Mutations in an antibody Fv designed against an XRE family regulator

The target is an XRE family transcriptional regulator from Staphylococcaceae: MTFPEVDTNRIKEIRKKKGISIEQMSNKMGFNSYQGYYKKEVGLRQFSANDISKICLILDVNYEDIFFTPIVTEKETQ

The starting Fv has a heavy chain (HC) and a light chain (LC), each numbered sequentially: VH: QVQLVQSGAEVKKPGASVKVSCKAFGYDFTRSQLHWVRQAPGQGLEWVGWIFAIDGTTRYAQKFQGRVTMTRDTSISTAYMELSRLRSDDTAVYYCARYGTSRRPGLDSWGQGTMVTVSS VL: DIQMTQSPSSVSASVGDRVTIACQASQYISNYLNWYQQRPGKAPQLLIYKASNLQSGVPSRFSGSGSGTDFTLTINSLQPEDFATYYCQQSYDSQFTFGGGTKLEIK

Co-folded model of the target and the binder:
């Protein structure tokens, strides 16, 4: 069994396509610095469930749009 | 279906504070961003700030920084706006509005408004 | 912050007319521009989101266009219930701003 993982590259591409800078995204999410958002988007820190809820609102996307397609459940390797 | 119901009108003296409530119905309150927008008599709409219901994160318009506090209580699906050190030019109708879901972005549901009158 | 300038501030028109309202942003906002209708004594209602998308339940006589800094709301074949004040609003920035409004009056 695997749980879906957040596709941070997909978040980045959607943000860029919408013309939203990292600084703007950080401000829209209510972070105190652009570094707080940046580190999460590049994968150095994880987005929280609360972060994902906000991202979906800000970027106007569904949860399905920003998760990896799950690996078939009959395969339990990485 | 979606409904935002606000607390009743308030009359305040200069220097006082006011706290307006906005109770949400018909959707998952925690999956919303709520905005506060005011309108002075005969004037246009003025954005005050927003709050994420999920964790209480806020942003305020610069002119209200230091005088406005937005909070929420998820157990009763209610958002609050408190404005302190009131002056006569704070007299306005105060609206809460929901920032839409991923299918309907924008301020897609509005409360009925709360009249706040600041007079000596 | 991003200033939104609406023109005209008021317009007189007759039932059946075509009316166009302009909104200009002080800087680039892509298509993050919403339009609201406010009838007298009522809360505003979302009319158009993301420059050109009609909100559910909005009549097809309303349309929006534009991107970048210049945006337009058009009402084709004006009806009696369309006499109201219209506001544009940008959602590009984390801090929203509204235009000054355009009051649409009976001629």
């Amino acid at each position: 069994m695997t749980f879906p993982e957040v596709d941070t590259n997909r978040i980045k591409e959607i943000r860029k396509k919408k013309g939203i800078s990292i600084e703007q995204m950080s401000n829209k999410m209510g972070f105190n610095s652009y570094q707080g958002y940046y580190k999460k988007e590049v994968g150095l820190r994880q987005f929280s469930a609360n972060d994902i809820s906000k991202i979906c609102l800000i970027l106007d996307v569904n949860y399905e749009d920003i998760f990896f397609t799950p690996i078939v459940t009959e395969k339990e390797t990485q | 279906q979606v409904q935002l119901v606000q607390s009743g009108a308030e009359v305040k003296k200069p220097g006082a504070s006011v706290k307006v409530s906005c109770k949400a119905f018909g959707y998952d309150f925690t999956r919303s961003q709520l905005h506060w927008v005011r309108q002075a008599p005969g004037q246009g709409l003025e954005w005050v700030g927003w709050i994420f219901a999920i964790d209480g994160t806020t942003r305020y318009a610069q002119k209200f920084q230091g005088r406005v506090t937005m909070t929420r209580d998820t157990s009763i699906s209610t958002a609050y706006m408190e404005l302190s050190r009131l002056r006569s030019d704070d007299t306005a109708v105060y609206y809460c509005a929901r920032y839409g879901t991923s299918r309907r972005p924008g301020l897609d549901s509005w409360g009925q408004g709360t009249m706040v009158t600041v007079s000596s | 912050d991003i200033q939104m300038t609406q023109s005209p501030s008021s317009v007189s028109a007759s039932v059946g007319d075509r009316v166009t309202i302009a909104c200009q942003a002080s800087q680039y906002i892509s298509n993050y521009l919403n339009w609201y209708q406010q009838r007298p004594g009522k809360a505003p209602q979302l009319l158009i989101y993301k420059a050109s998308n009609l909100q559910s339940g909005v009549p097809s006589r309303f349309s929006g266009s534009g991107s970048g800094t210049d945006f337009t709301l058009t009402i084709n074949s004006l009806q009696p219930e369309d006499f109201a004040t219209y506001y544009c609003q940008q959602s590009y920035d984390s801090q929203f701003t509204f235009g000054g409004g355009t009051k649409l009056e009976i001629k």

All structures are generated by a model, and the effects on binding are computed from them rather than measured.

1. The first variant mutates HC R to W at position 31, F to D at 52, G to Y at 100 and S to Y at 102. Predicted affinity falls sharply, so the starting Fv remains the working design. HC F52 originally lies against target M29, K54, L57 and I58. The variant cannot be placed reliably, but a carboxylate would plausibly suit this largely hydrophobic patch poorly.

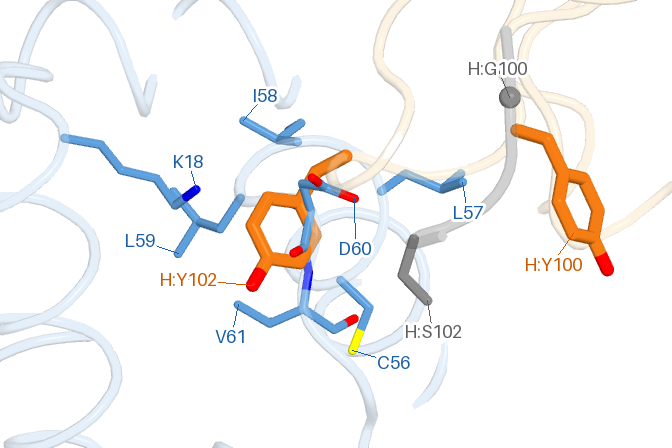
HC Y100 and Y102 are overlaid on the earlier pose near target L57 and D60, with old side chains gray, new ones orange and target residues blue. The close-ups each come from a single predicted structure, whose polar contacts are dashed; only those that persist from model to model count as bonds in the text.

2. Mutating HC I to V at position 54 and L to E at 107, with LC D to W at 93, is predicted to be helpful and gives the new working design. LC W93 keeps the backbone hydrogen bond to target K28 and adds packing against Q24. HC V54 still meets target N50, while HC E107 makes no lasting contact. Elsewhere, HC D55 gains contact with target N50, and HC T101 bonds to target D60. The broad indole ring may contribute, although no mutation is isolated.

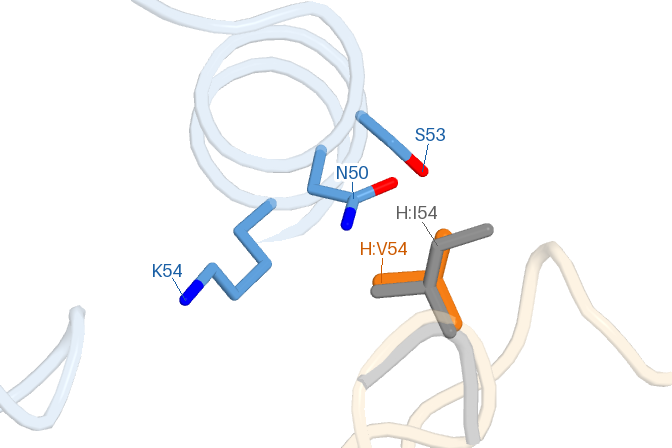
HC I to V at position 54 is shown with target N50, S53 and K54.

3. HC F to D at position 52, with LC Y to W at 92 and S to D at 94, is predicted to destabilize the complex greatly. Beforehand, LC Y92 engages target G19, Q24 and K28, and LC S94 rests against N27 and K28. No dependable structure emerges, but the repeated loss of HC F52 suggests that its ring matters.

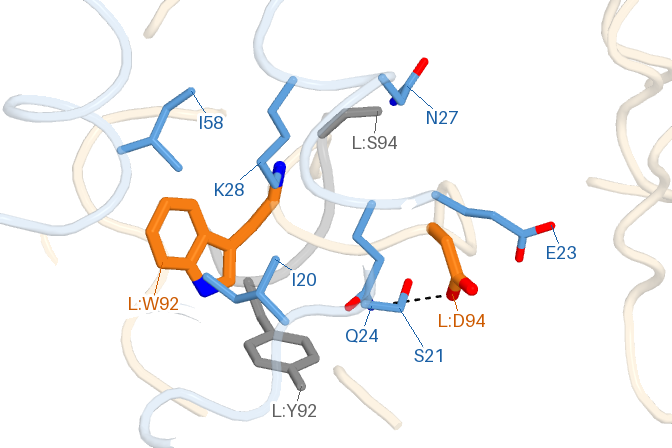
LC W92 and D94 appear beside target Q24, N27 and K28.

4. With HC F to G at position 52, T to S at 57 and T to P at 101, predicted affinity falls steeply. The new contacts are uncertain. Glycine removes the ring covering target L57 and I58, while proline cannot donate a hydrogen bond to target D60 as threonine can. Either loss could be responsible.

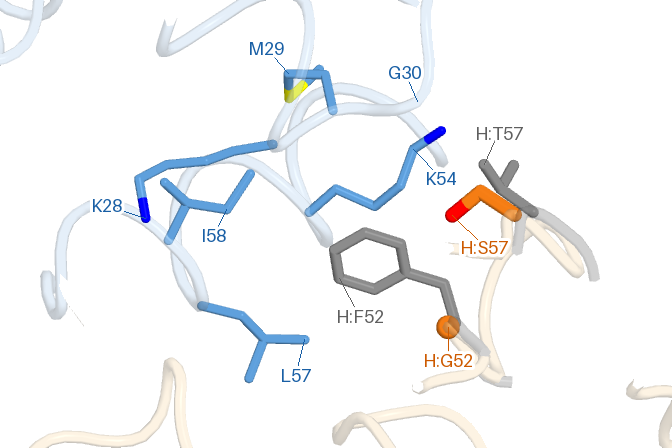
HC G52 and S57 are superimposed on the earlier pose near target G30, K54, L57 and I58.

5. HC T to I at position 101, with LC Y to F at 92 and S to L at 94, is predicted to be harmful. HC I101 only grazes target D60, to which threonine was bonded, and HC R103 also loses its packing there. LC F92 lacks the hydroxyl that reached the target G19 backbone, and LC L94 keeps N27 but loses K28. Lost polar contacts are a likely cost.

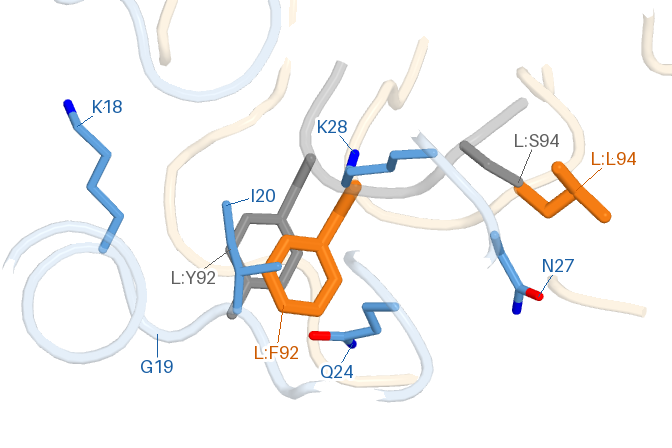
LC F92 and L94 are shown with target G19, Q24, N27 and K28.

6. Mutating HC R to K at position 31, S to T at 102 and R to S at 103 is predicted to stabilize the complex, and all three are carried forward. HC S103 replaces arginine's packing against target D60 and V61 with backbone and side-chain hydrogen bonds to D60. HC T102 preserves serine's bonds to that residue, and HC K31 stays peripheral. Small hydroxyl side chains appear well suited to surrounding this carboxylate.

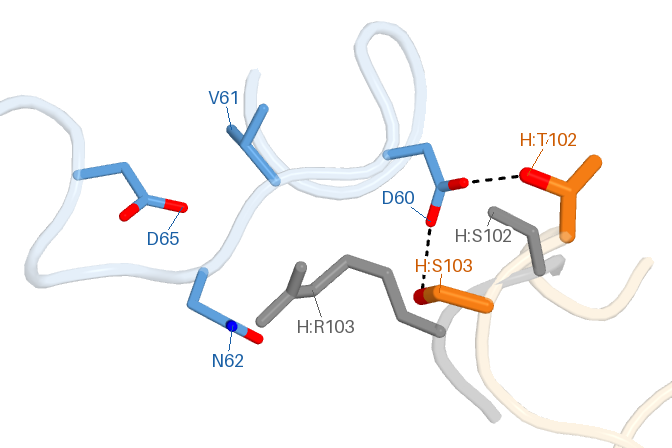
HC T102 and S103 appear with target D60, V61 and N62.

7. When HC takes S to M at position 32, F to W at 52 and R to Y at 59, predicted affinity falls. HC W52 still covers target K54, L57 and I58, trading M29 for a bond to the K28 backbone. HC Y59 loses arginine's contacts with target G30 and F31, and HC M32 makes no stable contact. The bonds from HC T57 to target K54 and from the HC T102 side chain to target D60 also disappear, so polar losses may outweigh the gains.

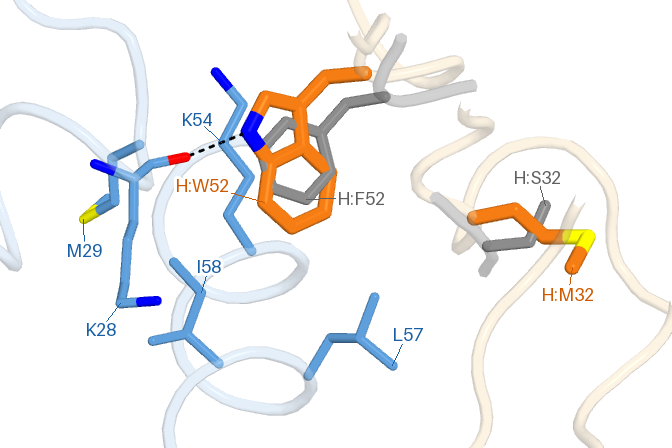
HC W52 and M32 are drawn with target K28, M29, K54 and L57.

8. HC V to Q at position 54 and R to K at 59, with LC Y to G at 32, are predicted to be very harmful together. In the working design, HC V54 fits against target N50 and S53, while HC R59 and LC Y32 bond to the target backbone at F31 and K18, respectively. Lysine keeps arginine's charge but not its hydrogen-bonding geometry; without a trustworthy pose, however, the cause stays open.

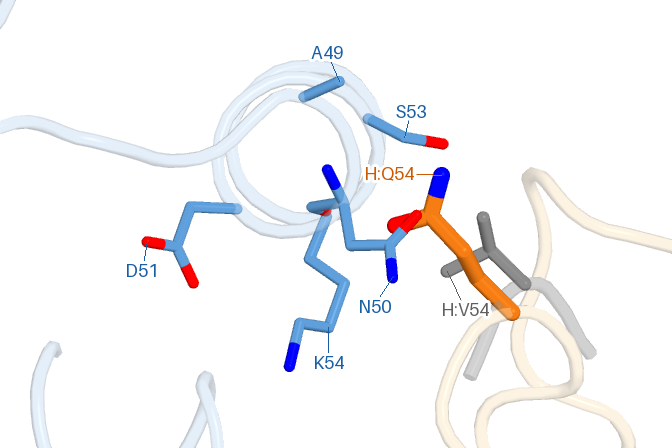
HC Q54 is overlaid on the earlier pose beside target N50, S53 and K54.

9. HC A to P at position 53, with LC Y to D at 32, Y to F at 92 and W to M at 93, is predicted to be harmless but offers no gain and is not retained. The tyrosine bonds to target K18 and G19 vanish, while LC D32 bonds to target Q24 and LC M93 spreads across E23, Q24 and N27. HC P53 makes no lasting contact, and HC W50 and T102 lose interactions with target K28 and D60. Gains and losses seem to cancel.

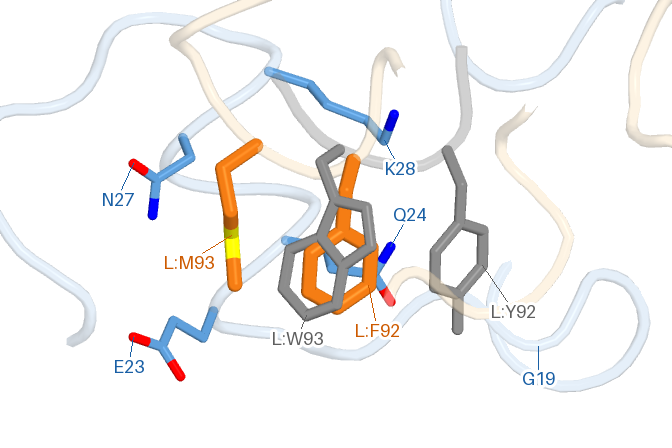
LC F92 and M93 are shown near target E23, Q24, N27 and K28.

10. Combining HC K to L at position 31 and V to Q at 54 with LC Y to D at 32 makes predicted affinity fall sharply. The binding geometry is unresolved. HC K31 only skims target L57, and LC D32 is tolerated in variant 9, so suspicion rests on HC Q54, shared with variant 8. Glutamine may be too long or polar to sit against target N50 and S53.

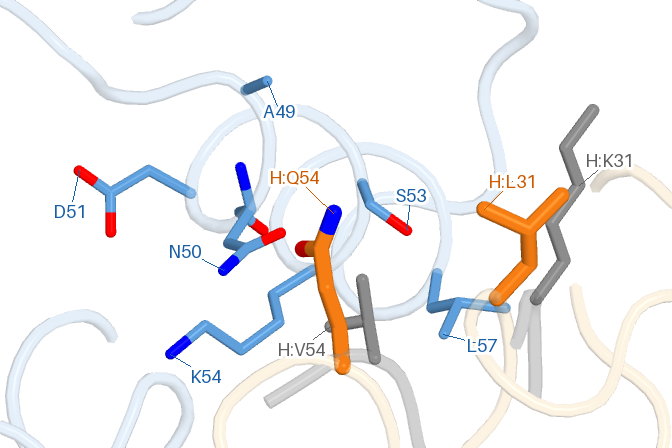
HC Q54 and L31 are placed on the earlier pose with target N50, S53 and L57.

11. Mutating HC S to V at position 32, Q to I at 33 and T to L at 101 is predicted to destabilize the complex severely. HC I33 gains packing against target L57, which HC V32, like serine, merely brushes. HC L101, however, loses contact with target D60. As in variant 5, a hydrocarbon side chain seems a poor substitute for threonine beside a carboxylate.

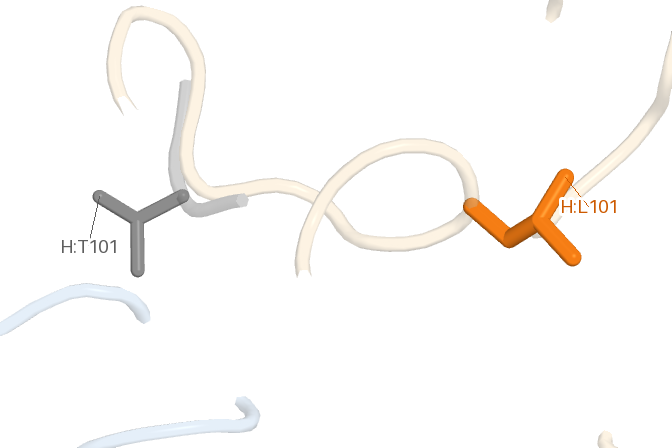
HC T to L at position 101 is shown with the old binder laid onto the new pose and no target residue near enough to draw.

12. With HC D to N at position 28 and LC Y to D at 32, Q to L at 55 and Y to F at 92, predicted affinity rises, and this becomes the working design. LC F92 lies against target Q24 and bonds through its backbone to Q24 and K28, but the tyrosine side-chain bonds are lost, as is that from HC T102 to target D60. Neither HC N28 nor LC L55 consistently touches the target. The contacts do not explain the gain.

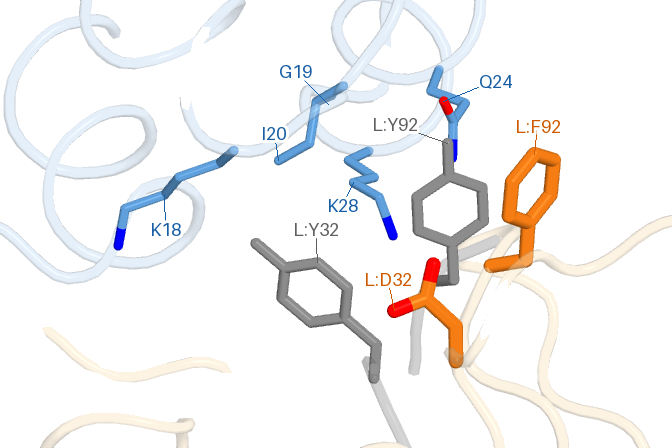
LC F92 and D32 appear with target K18, G19, Q24 and K28.

13. HC T to L at position 30 and S to R at 103, with LC S to N at 30 and W to M at 93, are predicted to be harmful in combination. Yet HC R103 replaces serine's side-chain bond with a salt bridge to target D60 and reaches V61 and N62, while LC M93 keeps tryptophan's partners. Both residues at position 30 make only glancing contact, and LC S94 loses its packing against target K28. These mostly richer contacts leave the decline unexplained.

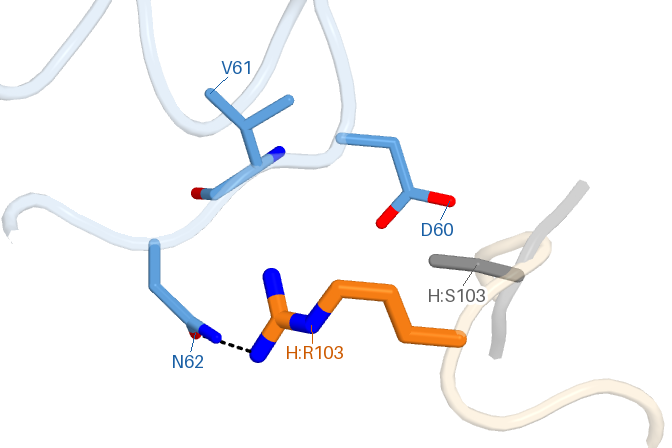
HC S to R at position 103 is drawn with target D60, V61 and N62.

14. When HC receives S to I at position 32, D to T at 55, T to F at 57 and R to Y at 59, predicted affinity falls steeply. No reliable pose results. The mutations remove the HC D55 carboxylate and T57 hydroxyl that hold target K54, along with the HC R59 guanidinium that bonds to target G30, F31 and N32. Dismantling this network is a plausible cause.

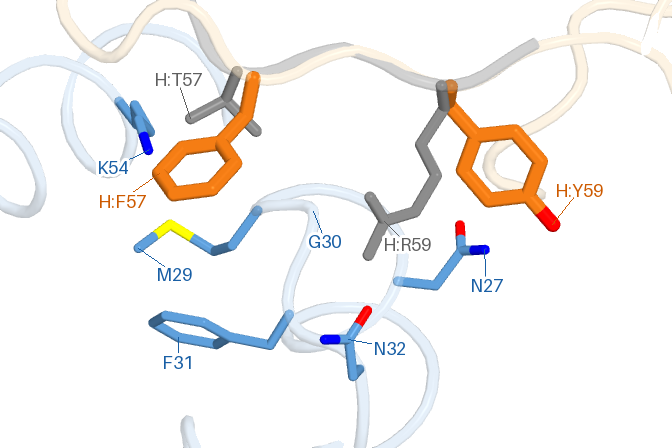
HC F57 and Y59 are overlaid on the earlier pose near target G30, F31, N32 and K54.

15. HC T to N at position 101 and R to S at 104, with LC W to R at 93, are predicted to destabilize the complex greatly. HC N101 loses the hydrogen bond to target D60, although HC S104 gains one. LC R93 exchanges broad packing for a salt bridge to target E23, while LC F92 and S94 lose contacts with target K28, and HC S103 loses its backbone bond to D60. The new polar contacts apparently cannot compensate.

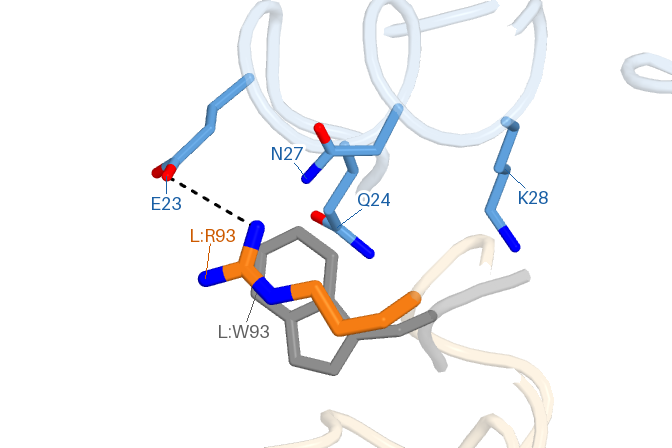
LC W to R at position 93 is shown with target E23, Q24, N27 and K28.

The best design is variant 12, which also carries the mutations of variants 2 and 6. Its predicted affinity is far above that of the starting Fv, and its interface is modelled with moderate confidence: VH: QVQLVQSGAEVKKPGASVKVSCKAFGYNFTKSQLHWVRQAPGQGLEWVGWIFAVDGTTRYAQKFQGRVTMTRDTSISTAYMELSRLRSDDTAVYYCARYGTTSRPGEDSWGQGTMVTVSS VL: DIQMTQSPSSVSASVGDRVTIACQASQYISNDLNWYQQRPGKAPQLLIYKASNLLSGVPSRFSGSGSGTDFTLTINSLQPEDFATYYCQQSFWSQFTFGGGTKLEIK

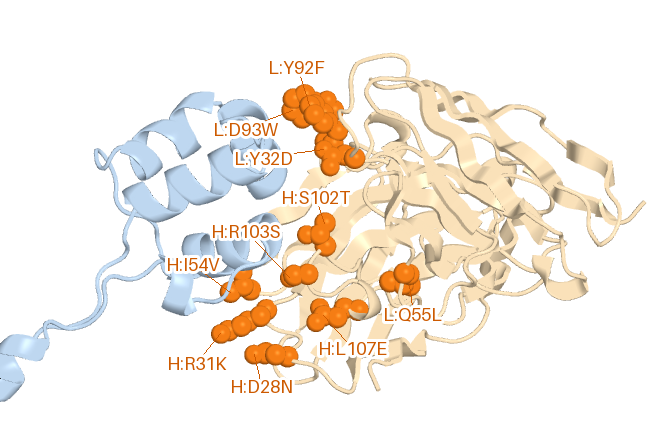
The final complex shows the target in pale blue and the binder in pale orange, with side chains that differ from the start as orange spheres.

The predictions favor phenylalanine at HC 52 over target M29, K54, L57 and I58, and a compact hydrophobic residue at HC 54 against target N50 and S53. Around this core, they favor acidic HC D55 and hydroxyl-bearing T57 for target K54, HC R59 for the target loop from G30 to N32, and small hydroxyl residues at HC 101 to 103 for target D60. LC 91 to 95 meet the target helix from E23 to K28, where the preferred arrangement combines backbone hydrogen bonds, aromatic residues at LC 92 and 93, and serine at LC 94.

They disfavor replacing HC F52, T101 or R59, placing glutamine at HC 54, and introducing arginine at HC 103 or LC 93, even where it forms a salt bridge. Because every variant combines mutations, these preferences for individual positions remain inferences.